# Mutating a minibinder against an IrrE N-terminal-like domain

The target is an IrrE N-terminal-like domain-containing protein from Prokaryotic dsDNA virus sp.

Target sequence: MKQLYHWEIQSIIDSYDLESIYFITDSSRLKGQYIAEDDAIILNPKQTKKEFTLSLLHEICHALDCKKLGVTKYLKKYNQASQIALHNGLDFYNDNKWEIRAEKFAHREYKLLKFNKKEK

Starting binder sequence: MSDEEEEEALREAFREILRAARRIDKEIRELAKRPTREDLERLTRKVEALERDMERAGRRFPANPDMREFVAYVKRRLRRLLRRFAERLAAQ

Every structure here, and every gain, loss or lack of change, is computed rather than measured.

Step 1 applies L18I/R77E to the binder. On helix 1, L18 rests against target Y22, D38 and A40. On helix 3, R77 hydrogen-bonds to target Y22 and the backbone of E19 and I21. The pair is expected to hurt greatly, and no reliable complex emerges. Glutamate cannot donate those hydrogen bonds, a likely cost, though the isoleucine may also contribute.

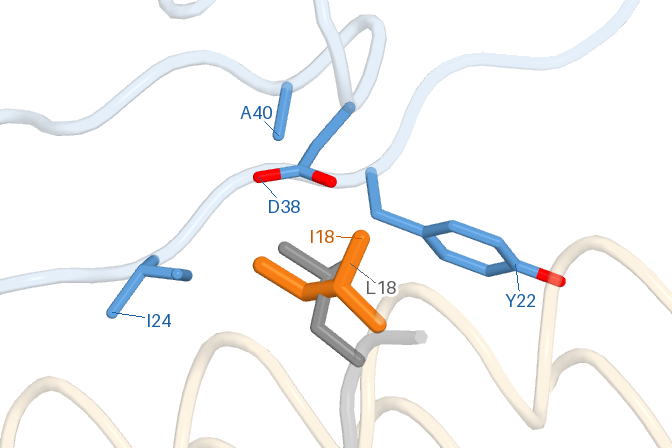
L18I near target Y22, I24, D38 and A40, with the old side chain gray, the new one orange and target residues blue. These views use one predicted model apiece and draw its polar contacts as dashes; the discussion ignores those that don't recur across predictions.

Step 2 combines L18I/R22P/L78M. Binder R22, a turn beyond L18, hydrogen-bonds to the backbone of target S20 and D38, while L78 grazes target Y22. The prediction is strongly deleterious, with no trustworthy pose. Proline lacks arginine's donors and probably distorts helix 1.

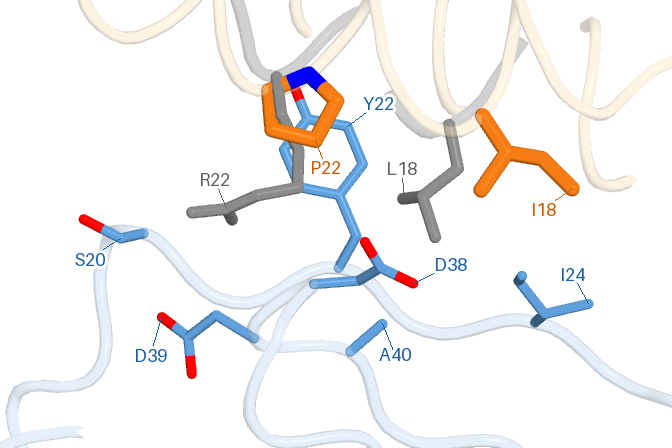
R22P and L18I, overlaid on the earlier pose, near target S20, Y22, D38 and A40.

Step 3 tries F14V/D25E/D66S. Binder F14 lies against target I24, D25 hydrogen-bonds to target Y22, and D66 to target T25. Together these are expected to hurt badly. The placement becomes uncertain, and with all three contacts altered, no single cause stands out.

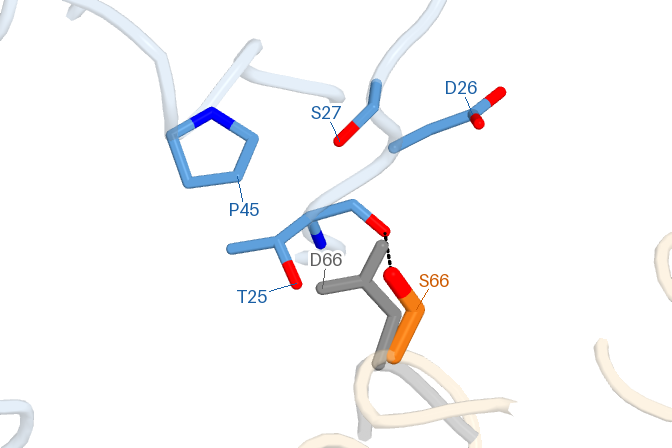
D66S near target T25, D26, S27 and P45.

Step 4 makes V74A/R77H on helix 3. V74 brushes target Y22, beside the backbone that binder R77 holds. A large deleterious effect is predicted, without a dependable pose. Histidine may be too short to reach that backbone, and alanine offers less packing surface.

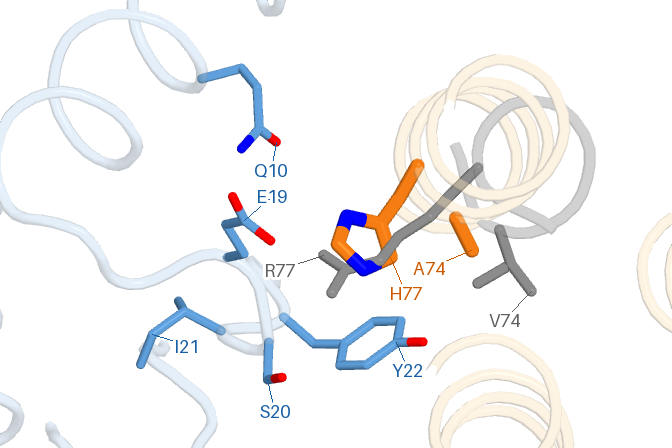
R77H and V74A near target Q10, E19, I21 and Y22.

Step 5 introduces R22S/Y73F. Binder R22 reaches the backbone of target S20 and D38, and Y73 nestles against target H6, Y22 and F23. This too is expected to hurt severely, leaving the binding mode unresolved. Serine's short reach or the missing tyrosine hydroxyl could be responsible.

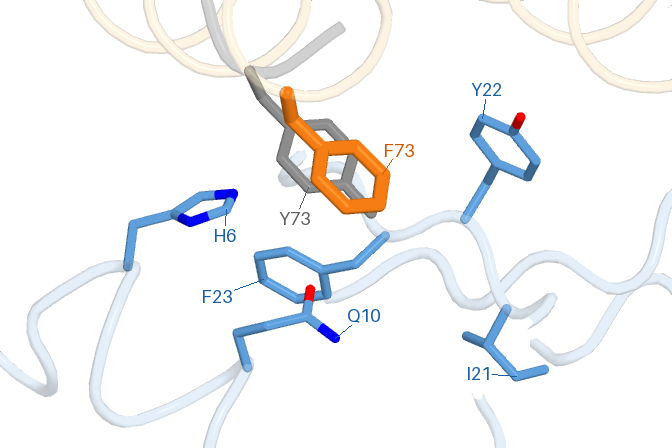
Y73F near target H6, Q10, Y22 and F23.

Step 6 tests R11L/F14Q/F70H. Binder R11 has no lasting contact, while F14 and F70 both lean on target I24. The combination is predicted to be beneficial and becomes the running best. L11 now covers target I24 and I42, Q14 stays against I24 and hydrogen-bonds to the target T25 backbone, and H70 only skims target F23 and I24. Added hydrophobic cover and a polar anchor plausibly share the gain.

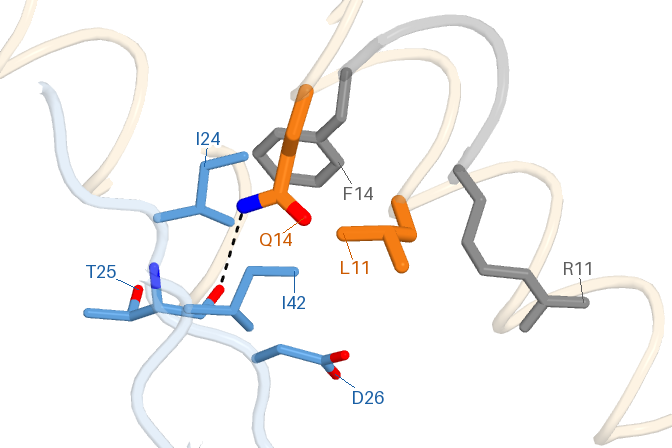
R11L and F14Q near target I24, T25, D26 and I42.

Step 7 makes E7R/R77K. Binder E7 sits against target S28, and R77 currently hydrogen-bonds to target Q10 and the E19 and I21 backbone. The pair is expected to help and is carried forward. R7 hydrogen-bonds to target S28 despite the like charge of target R29 nearby, and K77 keeps the backbone bonds. Binder R22 and R29 also gain salt bridges to target D39 and E19, respectively. Lysine seems to retain the reach and positive charge that glutamate and histidine do not combine.

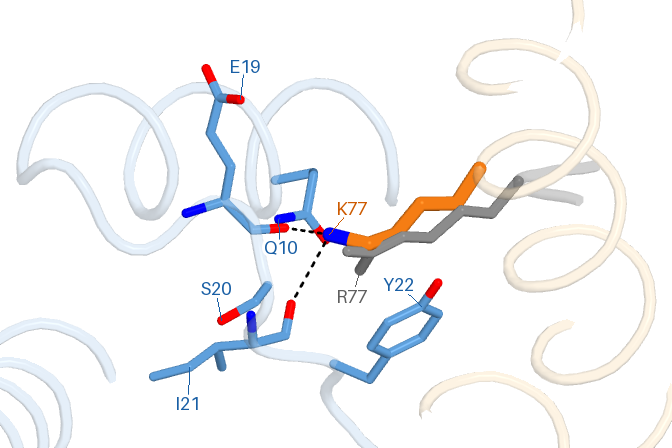
R77K near target Q10, E19, I21 and Y22.

Step 8 tries L11W/R19H/D25S. Binder L11 touches target I24, R19 forms a salt bridge with target D38, and D25 hydrogen-bonds to target Y22. The predicted effect is strongly deleterious. W11 contacts target I42 instead of I24, H19 loses the salt bridge, and S25 keeps its hydrogen bond. Binder Q14 also slips off target I24, so tryptophan's bulk may compound the lost charge pair.

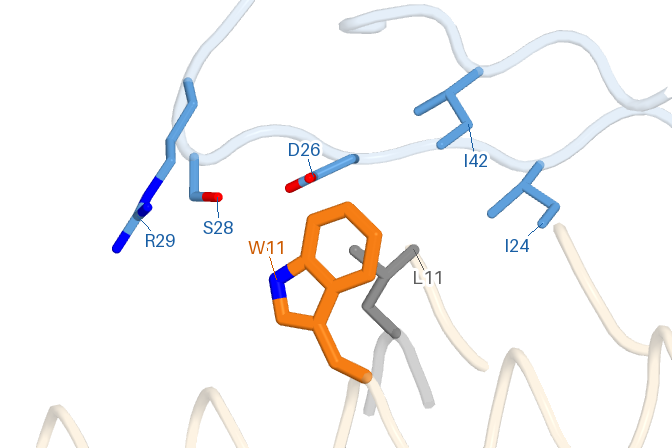
L11W near target I24, D26, S28 and I42.

Step 9 introduces Y73L/L78F. Besides its ring packing, binder Y73 now hydrogen-bonds to target Q10 and the F23 backbone, while L78 hardly reaches target Y22. The mutations are expected to hurt greatly, and no credible pose results. Both replacements tried at 73 lack the hydroxyl, which suggests it matters, although neither is tested alone.

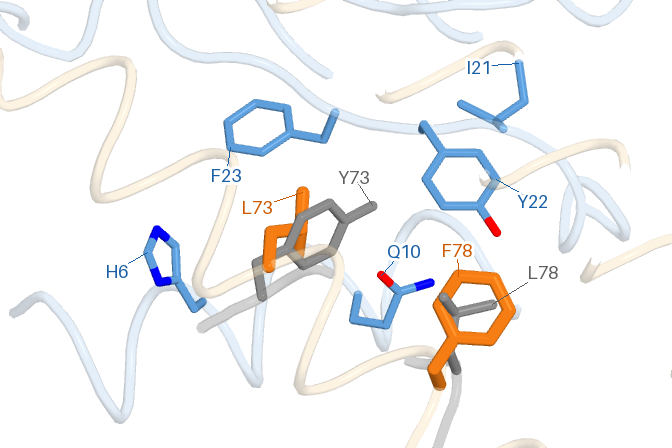
Y73L and L78F near target H6, Q10, Y22 and F23.

Step 10 applies R15D/D66A. Binder R15 forms a salt bridge with target D38, and D66 hydrogen-bonds to target T25. The prediction is sharply deleterious, with no settled pose. Aspartate would probably repel target D38, and alanine's side chain cannot hydrogen-bond.

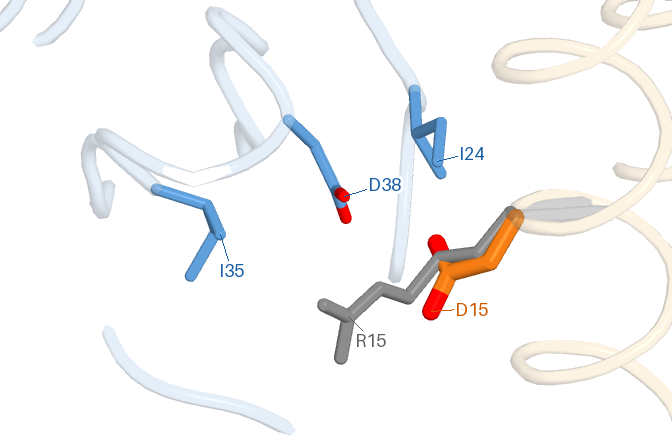
R15D, overlaid on the earlier pose, near target I24, I35 and D38.

Step 11 makes R15L/N64D, replacing the same bridging arginine and a binder loop residue with no stable target contact. This is expected to help, giving a new running best. L15 settles against target I24 and I35, while D64 stays clear of the target. The salt bridge is evidently dispensable, and hydrophobic packing is the likelier source of the gain.

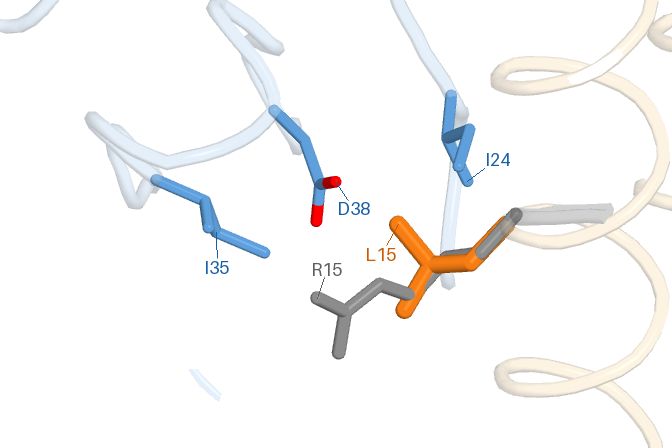
R15L near target I24, I35 and D38.

Step 12 combines R19Q/E69N/R76A. Binder R19 pairs with target D38, E69 lies against target H6, and R76 against target W7. A strongly deleterious effect is predicted. Q19 keeps a hydrogen bond to target D38, N69 makes only glancing contact, and A76 makes none that lasts. As in step 8, losing the charge at 19 is a plausible cause.

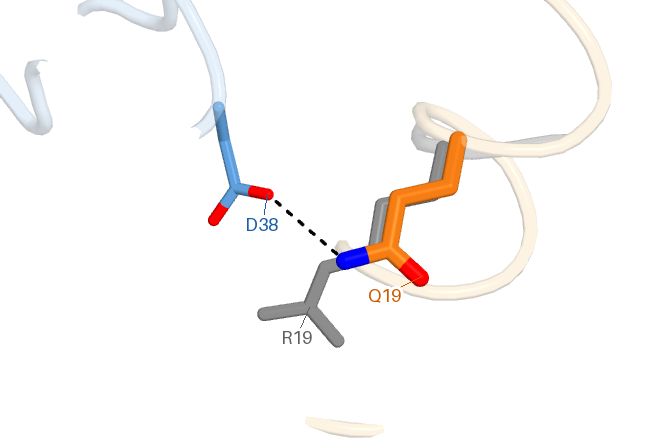
R19Q near target D38.

Step 13 tests K26V/R76G. Binder K26 has no persistent contact, and R76 touches target W7. The pair is predicted to be neutral and is not kept. Neither new residue engages the target, so the W7 contact appears expendable, and its loss probably does not explain step 12.

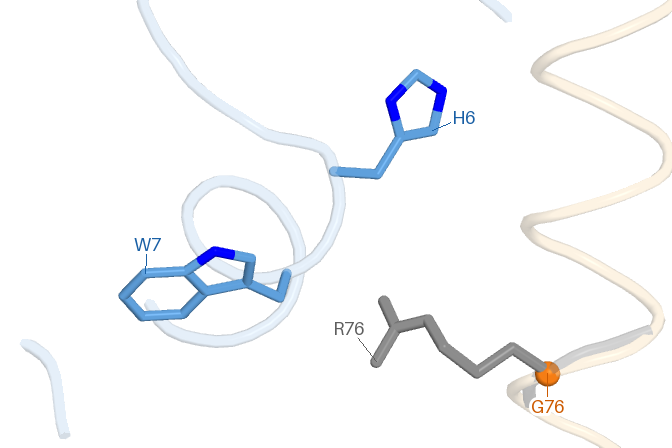
R76G near target H6 and W7.

Step 14 tries R7E/L11I, where binder R7 rests on target S28 and L11 on target I24. The pair is expected to hurt. E7 scarcely reaches S28, while I11 touches target I24, D26 and I42. The weaker S28 contact may be the cost, consistent with step 7, but isoleucine's branched shape could also matter.

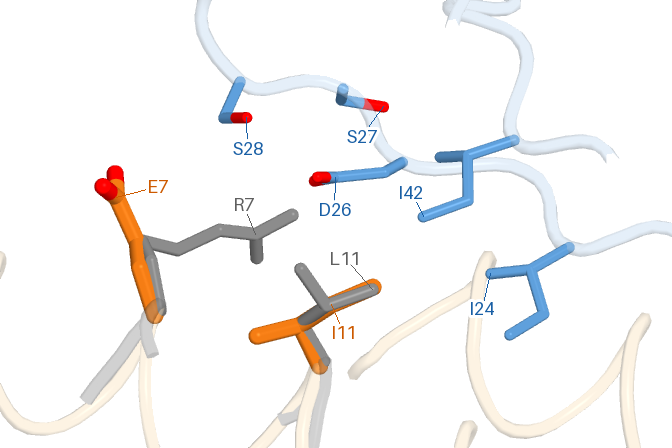
L11I and R7E near target I24, D26, S28 and I42.

Step 15 makes E4D/R29D. Binder E4 grazes target R29, while the binder's own R29 holds target E19 through a salt bridge and a backbone hydrogen bond. The prediction is deleterious. Neither aspartate maintains contact, and binder R22 loses its bridge to target D39. An acid probably suits this acidic part of the target poorly.

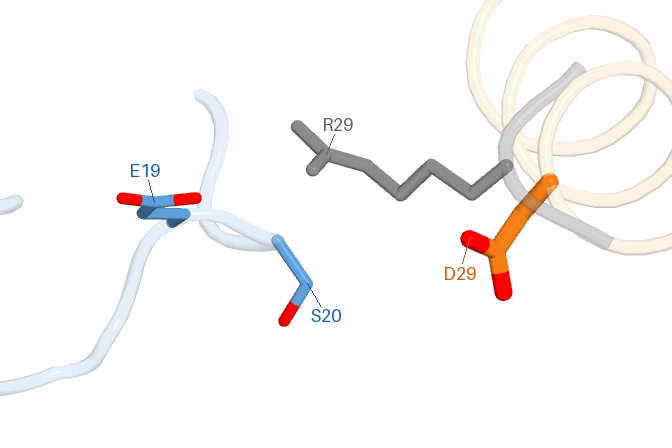
R29D near target E19 and S20.

Step 16 introduces L18A/L31N/D66N. Binder L18 contacts target Y22, I24 and A40, and L31 has no regular partner. D66 hydrogen-bonds to target T25 and S27, close to the like-charged target D26. The set is expected to help and becomes the running best. N66 still bonds to both residues, A18 touches only target I24, and N31 remains uninvolved. Binder D25 gains a hydrogen bond to target S20. Relief of the repulsion at 66 is a reasonable explanation, though the smaller residue at 18 may let the helix settle.

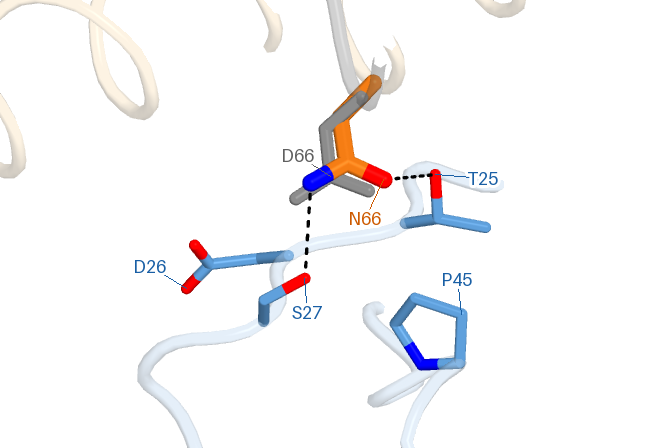
D66N near target T25, D26, S27 and P45.

Step 17 tests R23S/V71L, two binder helix positions without sustained target contact. They are predicted to be neutral, so the running best stands. Neither replacement engages the target, which probably explains the small effect.

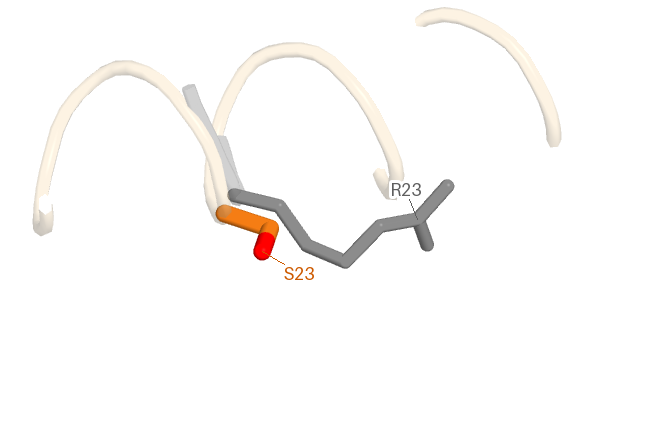
R23S, with no target residue close enough to draw.

The overall best is the step 16 design, which carries E7R/R11L/F14Q/R15L/L18A/L31N/N64D/D66N/F70H/R77K. It is predicted to be far better than the start, with a confidently modelled interface.

Final binder sequence: MSDEEEREALLEAQLEIARAARRIDKEIRENAKRPTREDLERLTRKVEALERDMERAGRRFPADPNMREHVAYVKRKLRRLLRRFAERLAAQ

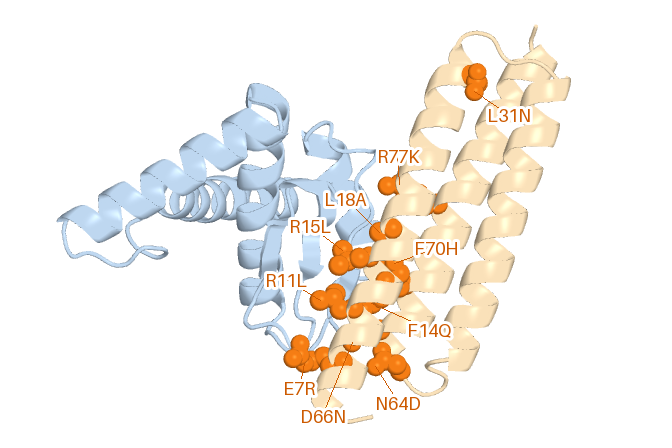
The final complex, with the target pale blue, the binder pale orange and side chains that differ from the start as orange spheres.

The predictions favor a binder that covers the target's hydrophobic strand residues and surrounds them with polar anchors, although mutations always come in groups, so individual roles are inferred. On helix 1, they favor leucines at 11 and 15 over target I42, I24 and I35, with a small residue sufficing at 18. Q14 bonds to the target T25 backbone, D25 to target S20 and Y22, and R7 to target S28. Arginines at 19, 22 and 29 meet target D38, D39 and E19.

On helix 3, they favor a neutral hydrogen-bonding residue at 66 for target T25 and S27, and tyrosine at 73 for target Q10, Y22 and F23. H70 bonds to the target F23 backbone, and a long, positive side chain at 77 holds the target E19 and I21 backbone. Binder positions 23, 26, 71 and 76 appear tolerant. The predictions argue against acids facing the target's acidic residues, proline within helix 1, a bulky ring at 11, and losing the charge at 19 or the hydroxyl at 73.